# Mutating a nanobody against a DUF1902 protein

The target is a DUF1902 domain-containing protein from Gammaproteobacteria.

Target sequence: MKKTFNLDHPKIKVPRVVDSVKHEIRKFLKKERKKPLPSDTKYWGFDCRCGQSEEAAAVVELPLLMETIDDLVANNVMTIYVEITAKAVKVEDSPR

Starting nanobody, numbered sequentially along the chain: EVQLVESGGGLVQAGGSLRLSCVASGITIANDRLAWYRQPPGNERDWVATIHGGSTKYADSVKGRFTVSRDNAKNTLYLQMNSLEPEDTATYYCWDEQNVIWGQGTLVTVSS

Structure prediction before any mutation:
């Protein structure tokens, strides 16, 4: 996923739009996890970037992604870029 | 409604033990990649332990003292915490990676 979300909707309140963004992210992750695992792979992991634009996006760990979105919203950021890239995590490469 | 609910936190003296529970409802966690995190007062949320399949991993600061386990019949994730130190004082959260959901947290306070 490489997507910019606009939270500024004329008829839908920001918290509701944010819930929709989070739902879309969860749906994407679920779809990616259904893909067949390559050899020597324990599970699908994900590299995430998030910020007010593609250029401003910083690397963020998946467990912190939803909180990062909430923090941007709390700082009145109305456009959120989310980048999520699936990676094959091998048994030997799972530090957590 | 999908939720994770932690319990078992409280006040304990250094050297003591606690067992935390994380009960899932609205989802089945049996095959999920599950973790415990903790947030010390005024600090960021730090990784503690992960369980996935038959594999467990631990942060260096808790190895040999903490044990993560899962009871699939009870849909519950556990954290057994032994030899507690004041530095273990934090709010403890369970995390389900598949469902991208946190629990609400349970406070553990370790006094000297």
């Amino acid at each position: 996923m490489k997507k910019t979300f606009n939270l500024d909707h004329p008829k839908i309140k920001v918290p509701r739009v944010v819930d929709s963004v989070k739902h879309e992210i969860r749906k994407f992750l679920k779809k990616e996890r259904k893909k067949p695992l390559p050899s020597d792979t324990k599970y699908w992991g994900f590299d995430c970037r998030c910020g007010q634009s593609e250029e401003a996006a910083a690397v963020v760990e998946l467990p912190l992604l939803m909180e990062t979105i909430d923090d941007l919203v709390a700082n009145n950021v109305m456009t959120i870029y989310v980048e999520i890239t699936a990676k094959a995590v091998k048994v030997e490469d799972s530090p957590r | 409604e999908v939720q994770l609910v932690e319990s078992g936190g409280g006040l304990v003296q250094a050297g003591g033990s606690l067992r935390l529970s994380c009960v899932a409802s609205g989802i089945t966690i049996a095959n999920d990649r599950l973790a415990w995190y903790r947030q010390p007062p005024g600090n960021e949320r730090d990784w503690v332990a992960t369980i996935h399949g038959g594999s467990t991993k631990y942060a260096d600061s808790v190895k040999g003292r903490f044990t993560v386990s899962r009871d699939n019949a009870k849909n519950t994730l556990y954290l057994q915490m032994n030899s507690l130190e004041p530095e273990d004082t934090a709010t403890y959260y369970c995390w389900d990676e598949q469902n991208v959901i946190w629990g609400q947290g349970t406070l553990v306070t370790v006094s000297s």

All structures and binding effects here are computed rather than measured, so they may be mistaken.

1. R33S, in the binder's CDR1, is predicted to impair binding severely relative to the starting design, our initial reference. The arginine packs against the target's Y43, hydrogen bonds to it, and reaches the backbone of target R96. Serine is probably too short to tie these sites together, and the mutant cannot be placed reliably on the target.

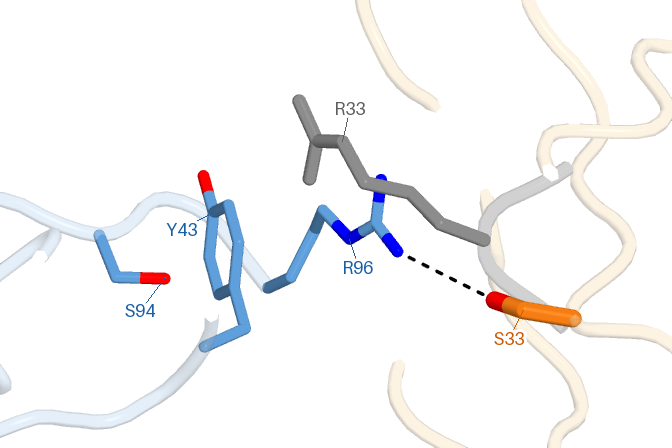
R33S near target Y43, S94 and R96, with the old side chain gray, the new one orange and target residues blue. The close-ups each come from a single predicted structure, whose polar contacts are dashed; only those that persist from model to model count as bonds in the text.

2. H52F, in CDR2, is superior by the score and becomes the reference. Histidine rests against target Y43, while phenylalanine covers both Y43 and its strand neighbor K42. A larger, less polar ring plausibly suits a surface made of tyrosine's ring and lysine's hydrocarbon stem.

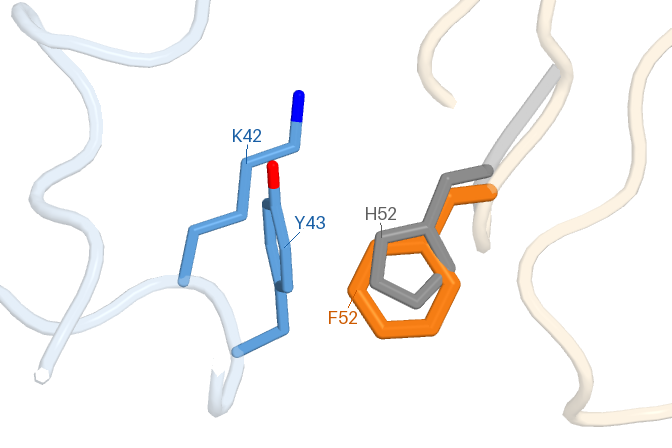
H52F with target K42 and Y43.

3. T50K, also in CDR2, is far inferior by the score. Threonine packs against R96 in the target's terminal loop, and with lysine no trustworthy complex emerges. A long, positive side chain may both crowd and repel that arginine.

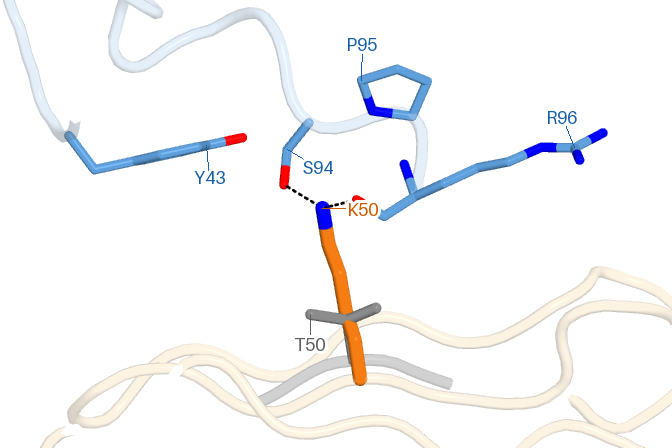
T50K with target Y43, S94, P95 and R96.

4. With R33P, predicted binding deteriorates sharply. Proline cannot donate the hydrogen bonds that the binder's arginine makes to target Y43 and R96, and it also constrains the backbone. Either could explain why the mutant finds no convincing position.

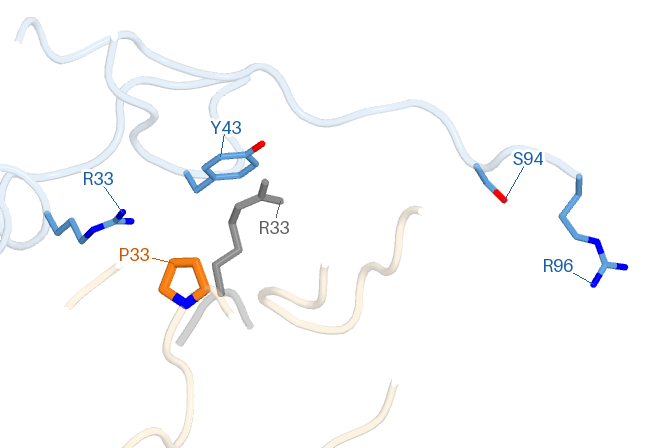
Binder mutation R33P with target R33, Y43, S94 and R96.

5. R33M/V100N scores as greatly inferior to the reference. Methionine keeps much of arginine's length but lacks its charged, hydrogen-bonding tip. In CDR3, polar asparagine replaces a valine that packs against target R26 and M66. The binding arrangement becomes uncertain, and either mutation could be responsible.

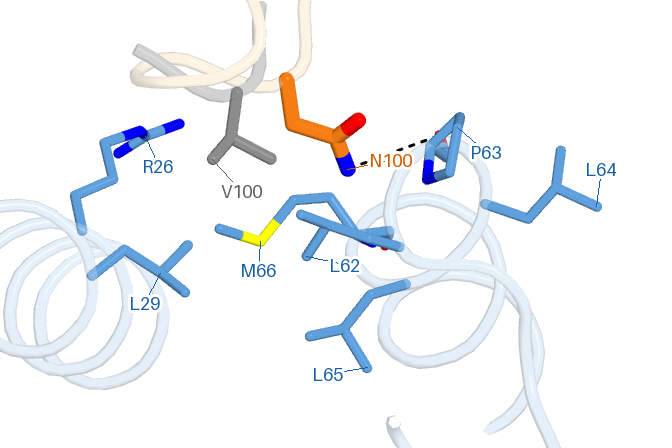
V100N with target residues including R26, L62, P63 and M66.

6. F52G/Q98E is predicted to impair binding. Glycine gives up the packing on target Y43 and only grazes K42. In CDR3, glutamate keeps glutamine's contacts with target R33 and adds a salt bridge to it, while binder Y37 gains a hydrogen bond to target R96. The lost ring may outweigh these gains, though the two mutations are not tested separately.

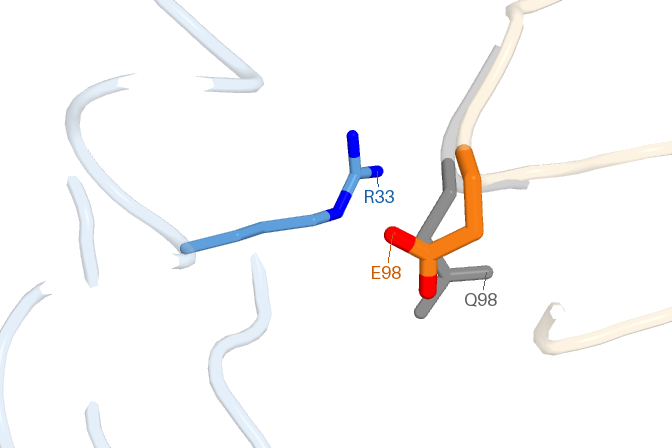
Q98E with target R33.

7. Q98N is far superior by the score and is carried forward in the new reference. Both residues pack against R33 on a target helix and make a backbone hydrogen bond with it, so the contacts do not explain the gain. Perhaps the amide, one carbon shorter, better suits the shape of CDR3.

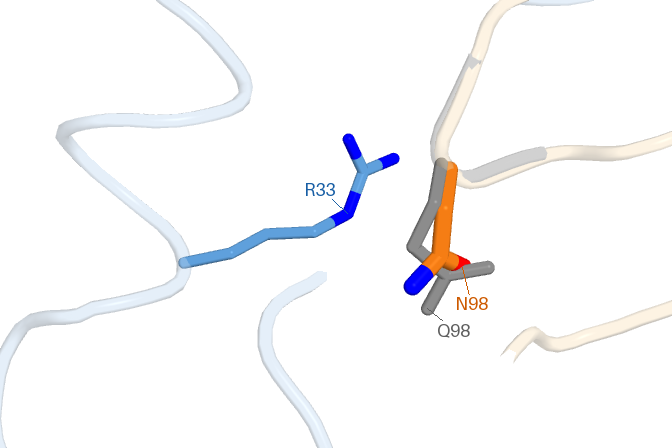
Q98N with target R33.

8. S55T, in CDR2, leaves predicted binding essentially unchanged. Serine hydrogen bonds to target K42, whereas threonine, with its extra methyl group, packs against target V91 instead. The exchange appears to be an even one, and the reference keeps serine.

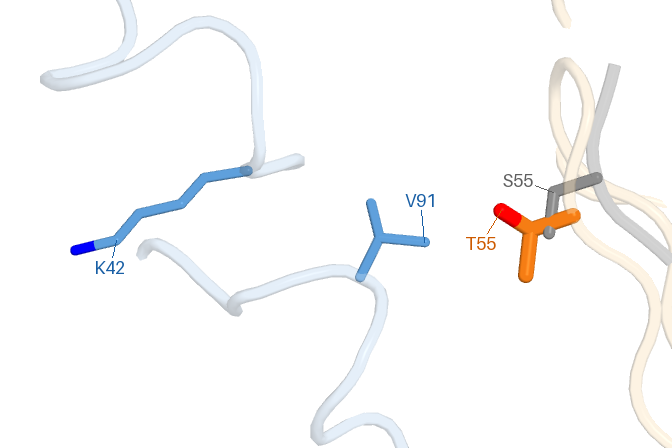
S55T with target K42 and V91.

9. T50V is predicted to impair binding greatly. Valine is about the size of threonine, but it packs against target P95 instead of R96, and the surrounding contacts rearrange. Binder R33 leaves the R96 backbone for target E92 and D93, binder K57 loses its hydrogen bond to target S94, and F52 loses target K42. Threonine's hydroxyl may help keep the target's terminal loop in a favorable position.

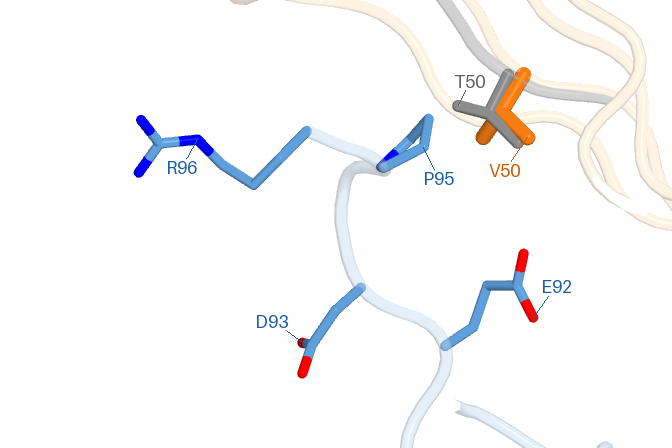
T50V with target E92, D93, P95 and R96.

10. By the score, N98P is markedly inferior. The backbone hydrogen bond with target R33 survives, but the packing against that residue disappears. Proline's rigid ring may also distort CDR3.

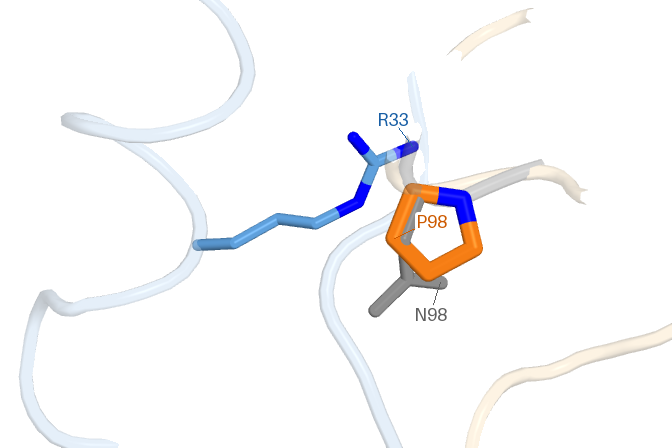
N98P with target R33.

11. R33H brings a large predicted loss of binding. Histidine still packs against target Y43 but makes neither of arginine's hydrogen bonds, to Y43 or to the R96 backbone. Binder Y37 picks up a hydrogen bond to target R96, which apparently cannot compensate.

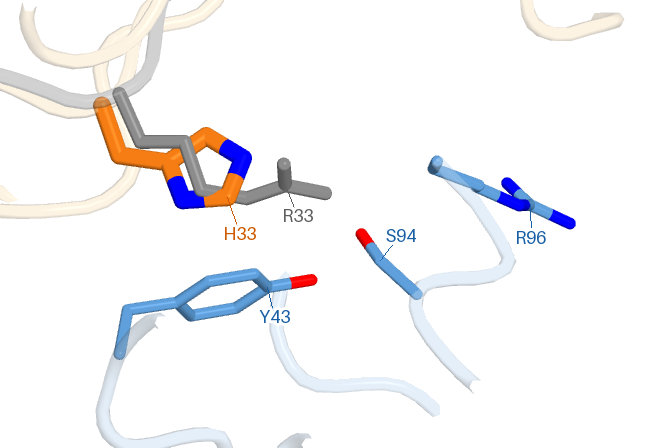
Binder mutation R33H with target Y43, S94 and R96.

12. V100E is inferior by the score. Valine sits against the target's nonpolar L62 and M66, while glutamate moves to target L29 and R33, forming a salt bridge with the latter. Binder W95 and N98 lose packing, and the backbone hydrogen bonds from positions 99 and 100 to target R26 vanish. Despite a few new contacts elsewhere, the charge seems to unsettle CDR3.

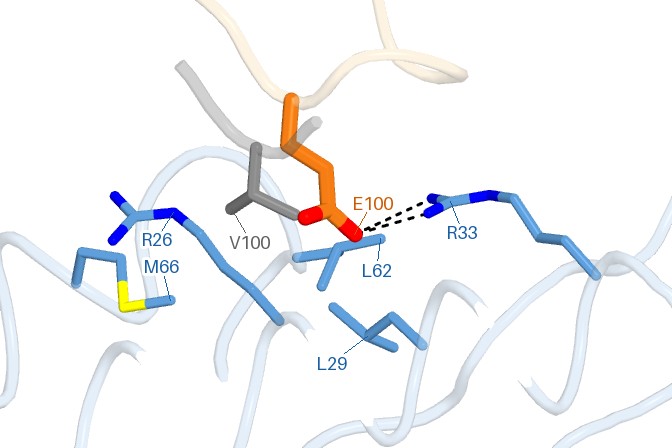
V100E with target R26, L29, R33, L62 and M66.

13. R33Y is also predicted to impair binding, and by a wide margin. Tyrosine packs against target Y43, but its hydroxyl recovers neither of arginine's hydrogen bonds. As with histidine, contact between rings does not appear to be enough.

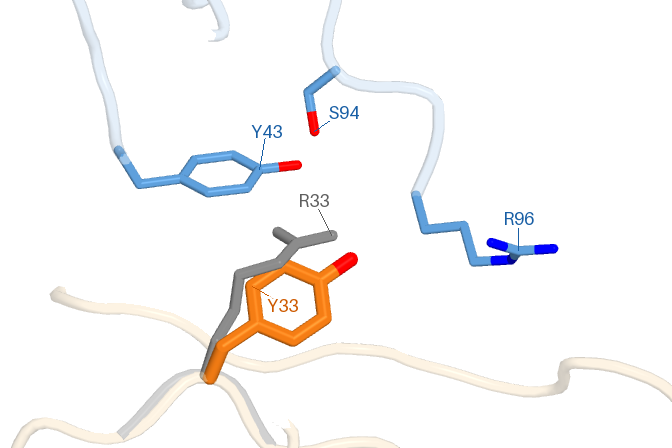
Binder mutation R33Y with target Y43, S94 and R96.

14. F52M is level with the reference by the score. Methionine packs against target K42 and Y43 just as phenylalanine does, suggesting that nonpolar bulk matters more here than aromaticity. Phenylalanine stays.

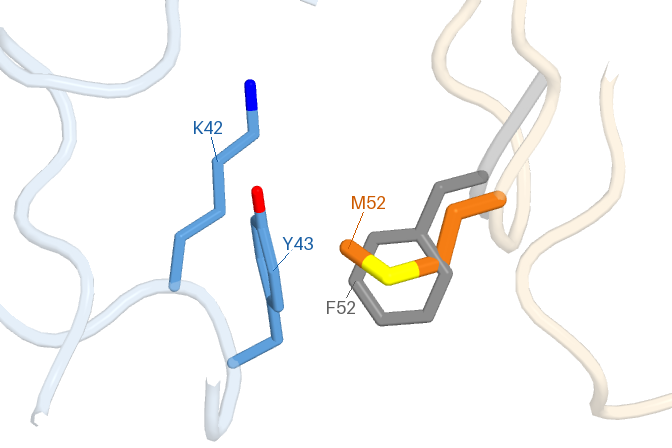
F52M with target K42 and Y43.

15. For E97G, in CDR3, the prediction is much weaker binding. Glutamate's contact with target R33 is a backbone hydrogen bond, which glycine could in principle keep, yet the mutant has no dependable placement. Glycine may loosen the loop, and it also removes a negative charge near the target's arginine.

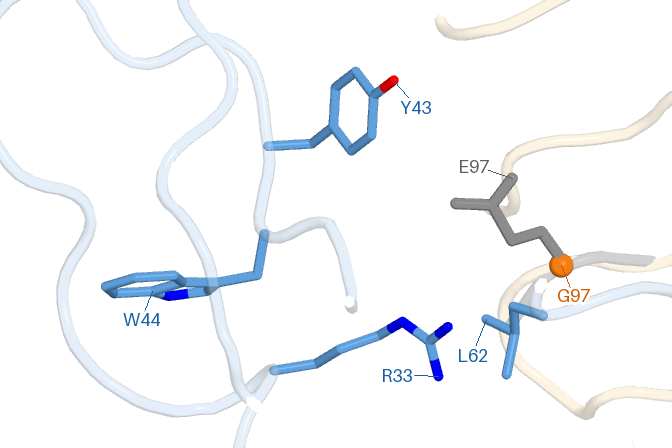
E97G with target R33, Y43, W44 and L62.

16. R33L/K57S proves far inferior by the score. Leucine retains the packing on target Y43 but neither hydrogen bond. In CDR2, serine trades lysine's packing on target R96 and hydrogen bond to the S94 backbone for a hydrogen bond to the R96 backbone, and binder Y37 also bonds to R96. Losing the binder's arginine could account for the result, given the earlier mutants, so the effect of K57S remains unknown.

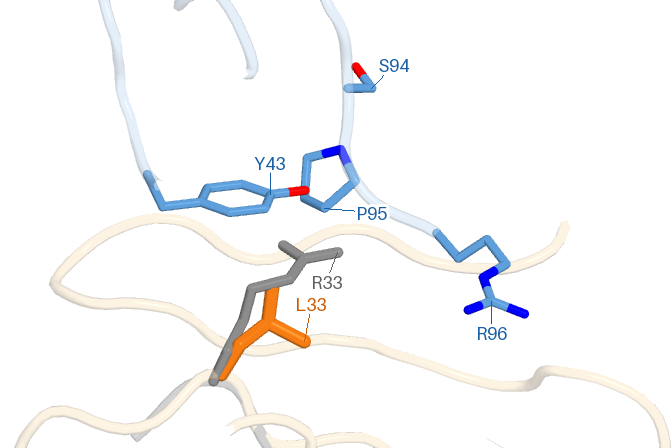
Binder mutation R33L with target Y43, S94, P95 and R96.

17. W95Y/E97D, both in CDR3, is predicted to improve binding, and the reference takes on both mutations. Tyrosine keeps tryptophan's packing on target P63 but lets go of L62. Aspartate preserves the backbone hydrogen bond with target R33 and adds a salt bridge, while binder I101 now packs against target R26. The shorter acid may place its charge better, but this pair alone cannot apportion the credit.

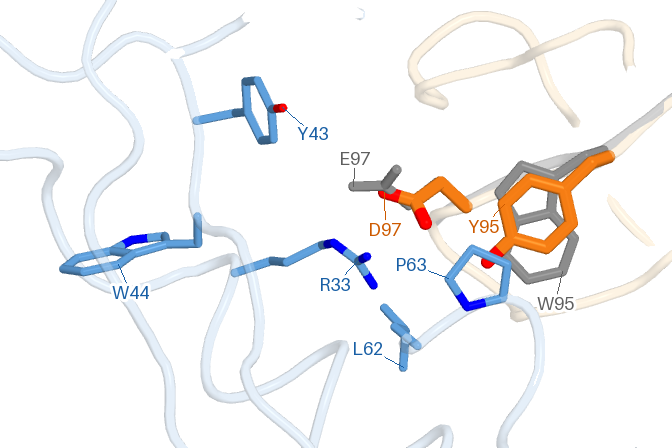
W95Y/E97D with target R33, Y43, W44, L62 and P63.

18. Y95W, which restores tryptophan while keeping D97, is inferior by the score. The larger ring regains target L62, and the packing on target R26 passes from binder I101 to V100. Tyrosine therefore contributes in its own right when D97 is present, perhaps because its smaller ring lets CDR3 settle better.

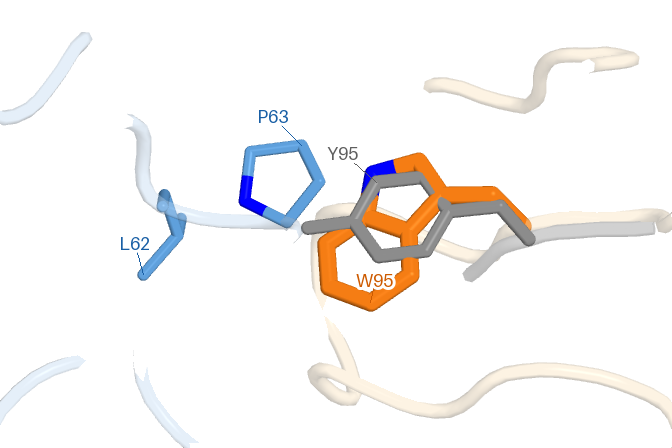
Y95W with target L62 and P63.

19. V100D is predicted to impair binding heavily. In the reference, valine nestles against target L62, P63 and M66, and with aspartate the complex cannot be modelled with confidence. Burying a charge against this nonpolar patch is probably costly, consistent with glutamate moving away from it earlier.

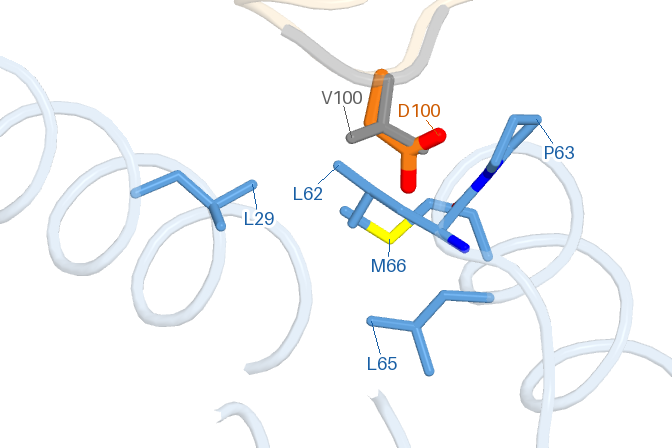
V100D, laid onto the earlier design's pose, with target L29, L62, P63, L65 and M66.

The best design overall carries H52F/W95Y/E97D/Q98N. It is far superior to the starting nanobody by the score, and its interface is predicted with confidence.

Final sequence: EVQLVESGGGLVQAGGSLRLSCVASGITIANDRLAWYRQPPGNERDWVATIFGGSTKYADSVKGRFTVSRDNAKNTLYLQMNSLEPEDTATYYCYDDNNVIWGQGTLVTVSS

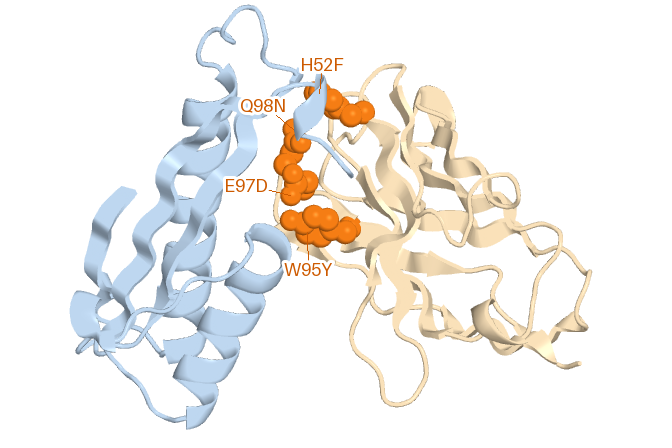
The final complex, with the target pale blue, the binder pale orange and side chains that differ from the start shown as orange spheres.

Against the target's strand and terminal loop, the predictions favor arginine at binder position 33, where it hydrogen bonds to both target Y43 and the R96 backbone. Every mutant lacking it fares much worse, even when packing on Y43 survives. They also favor threonine at 50 against target R96, and a bulky nonpolar residue at 52, phenylalanine or methionine, against target Y43. Position 55 accepts serine or threonine. Binder W47 and K57 also rest on target R96, though neither is tested alone.

Against the target's helices, the predictions favor aspartate at 97 and asparagine at 98, both engaging target R33, together with tyrosine at 95 on target P63. Valine at 100 supplies a compact nonpolar side chain for target L62, P63 and M66. Binder N99 and I101 at target R26, and framework W102 at target P63, complete this surface but are never varied.

The changes to avoid, by these predictions, are replacing the binder's R33, lysine or valine at 50, glycine at 97, proline at 98 and an acid at 100. A new salt bridge is no guarantee of progress: the one to target R33 accompanies a predicted gain when made from position 97, but losses when made from 98 or 100, in mutants that also give up nonpolar packing.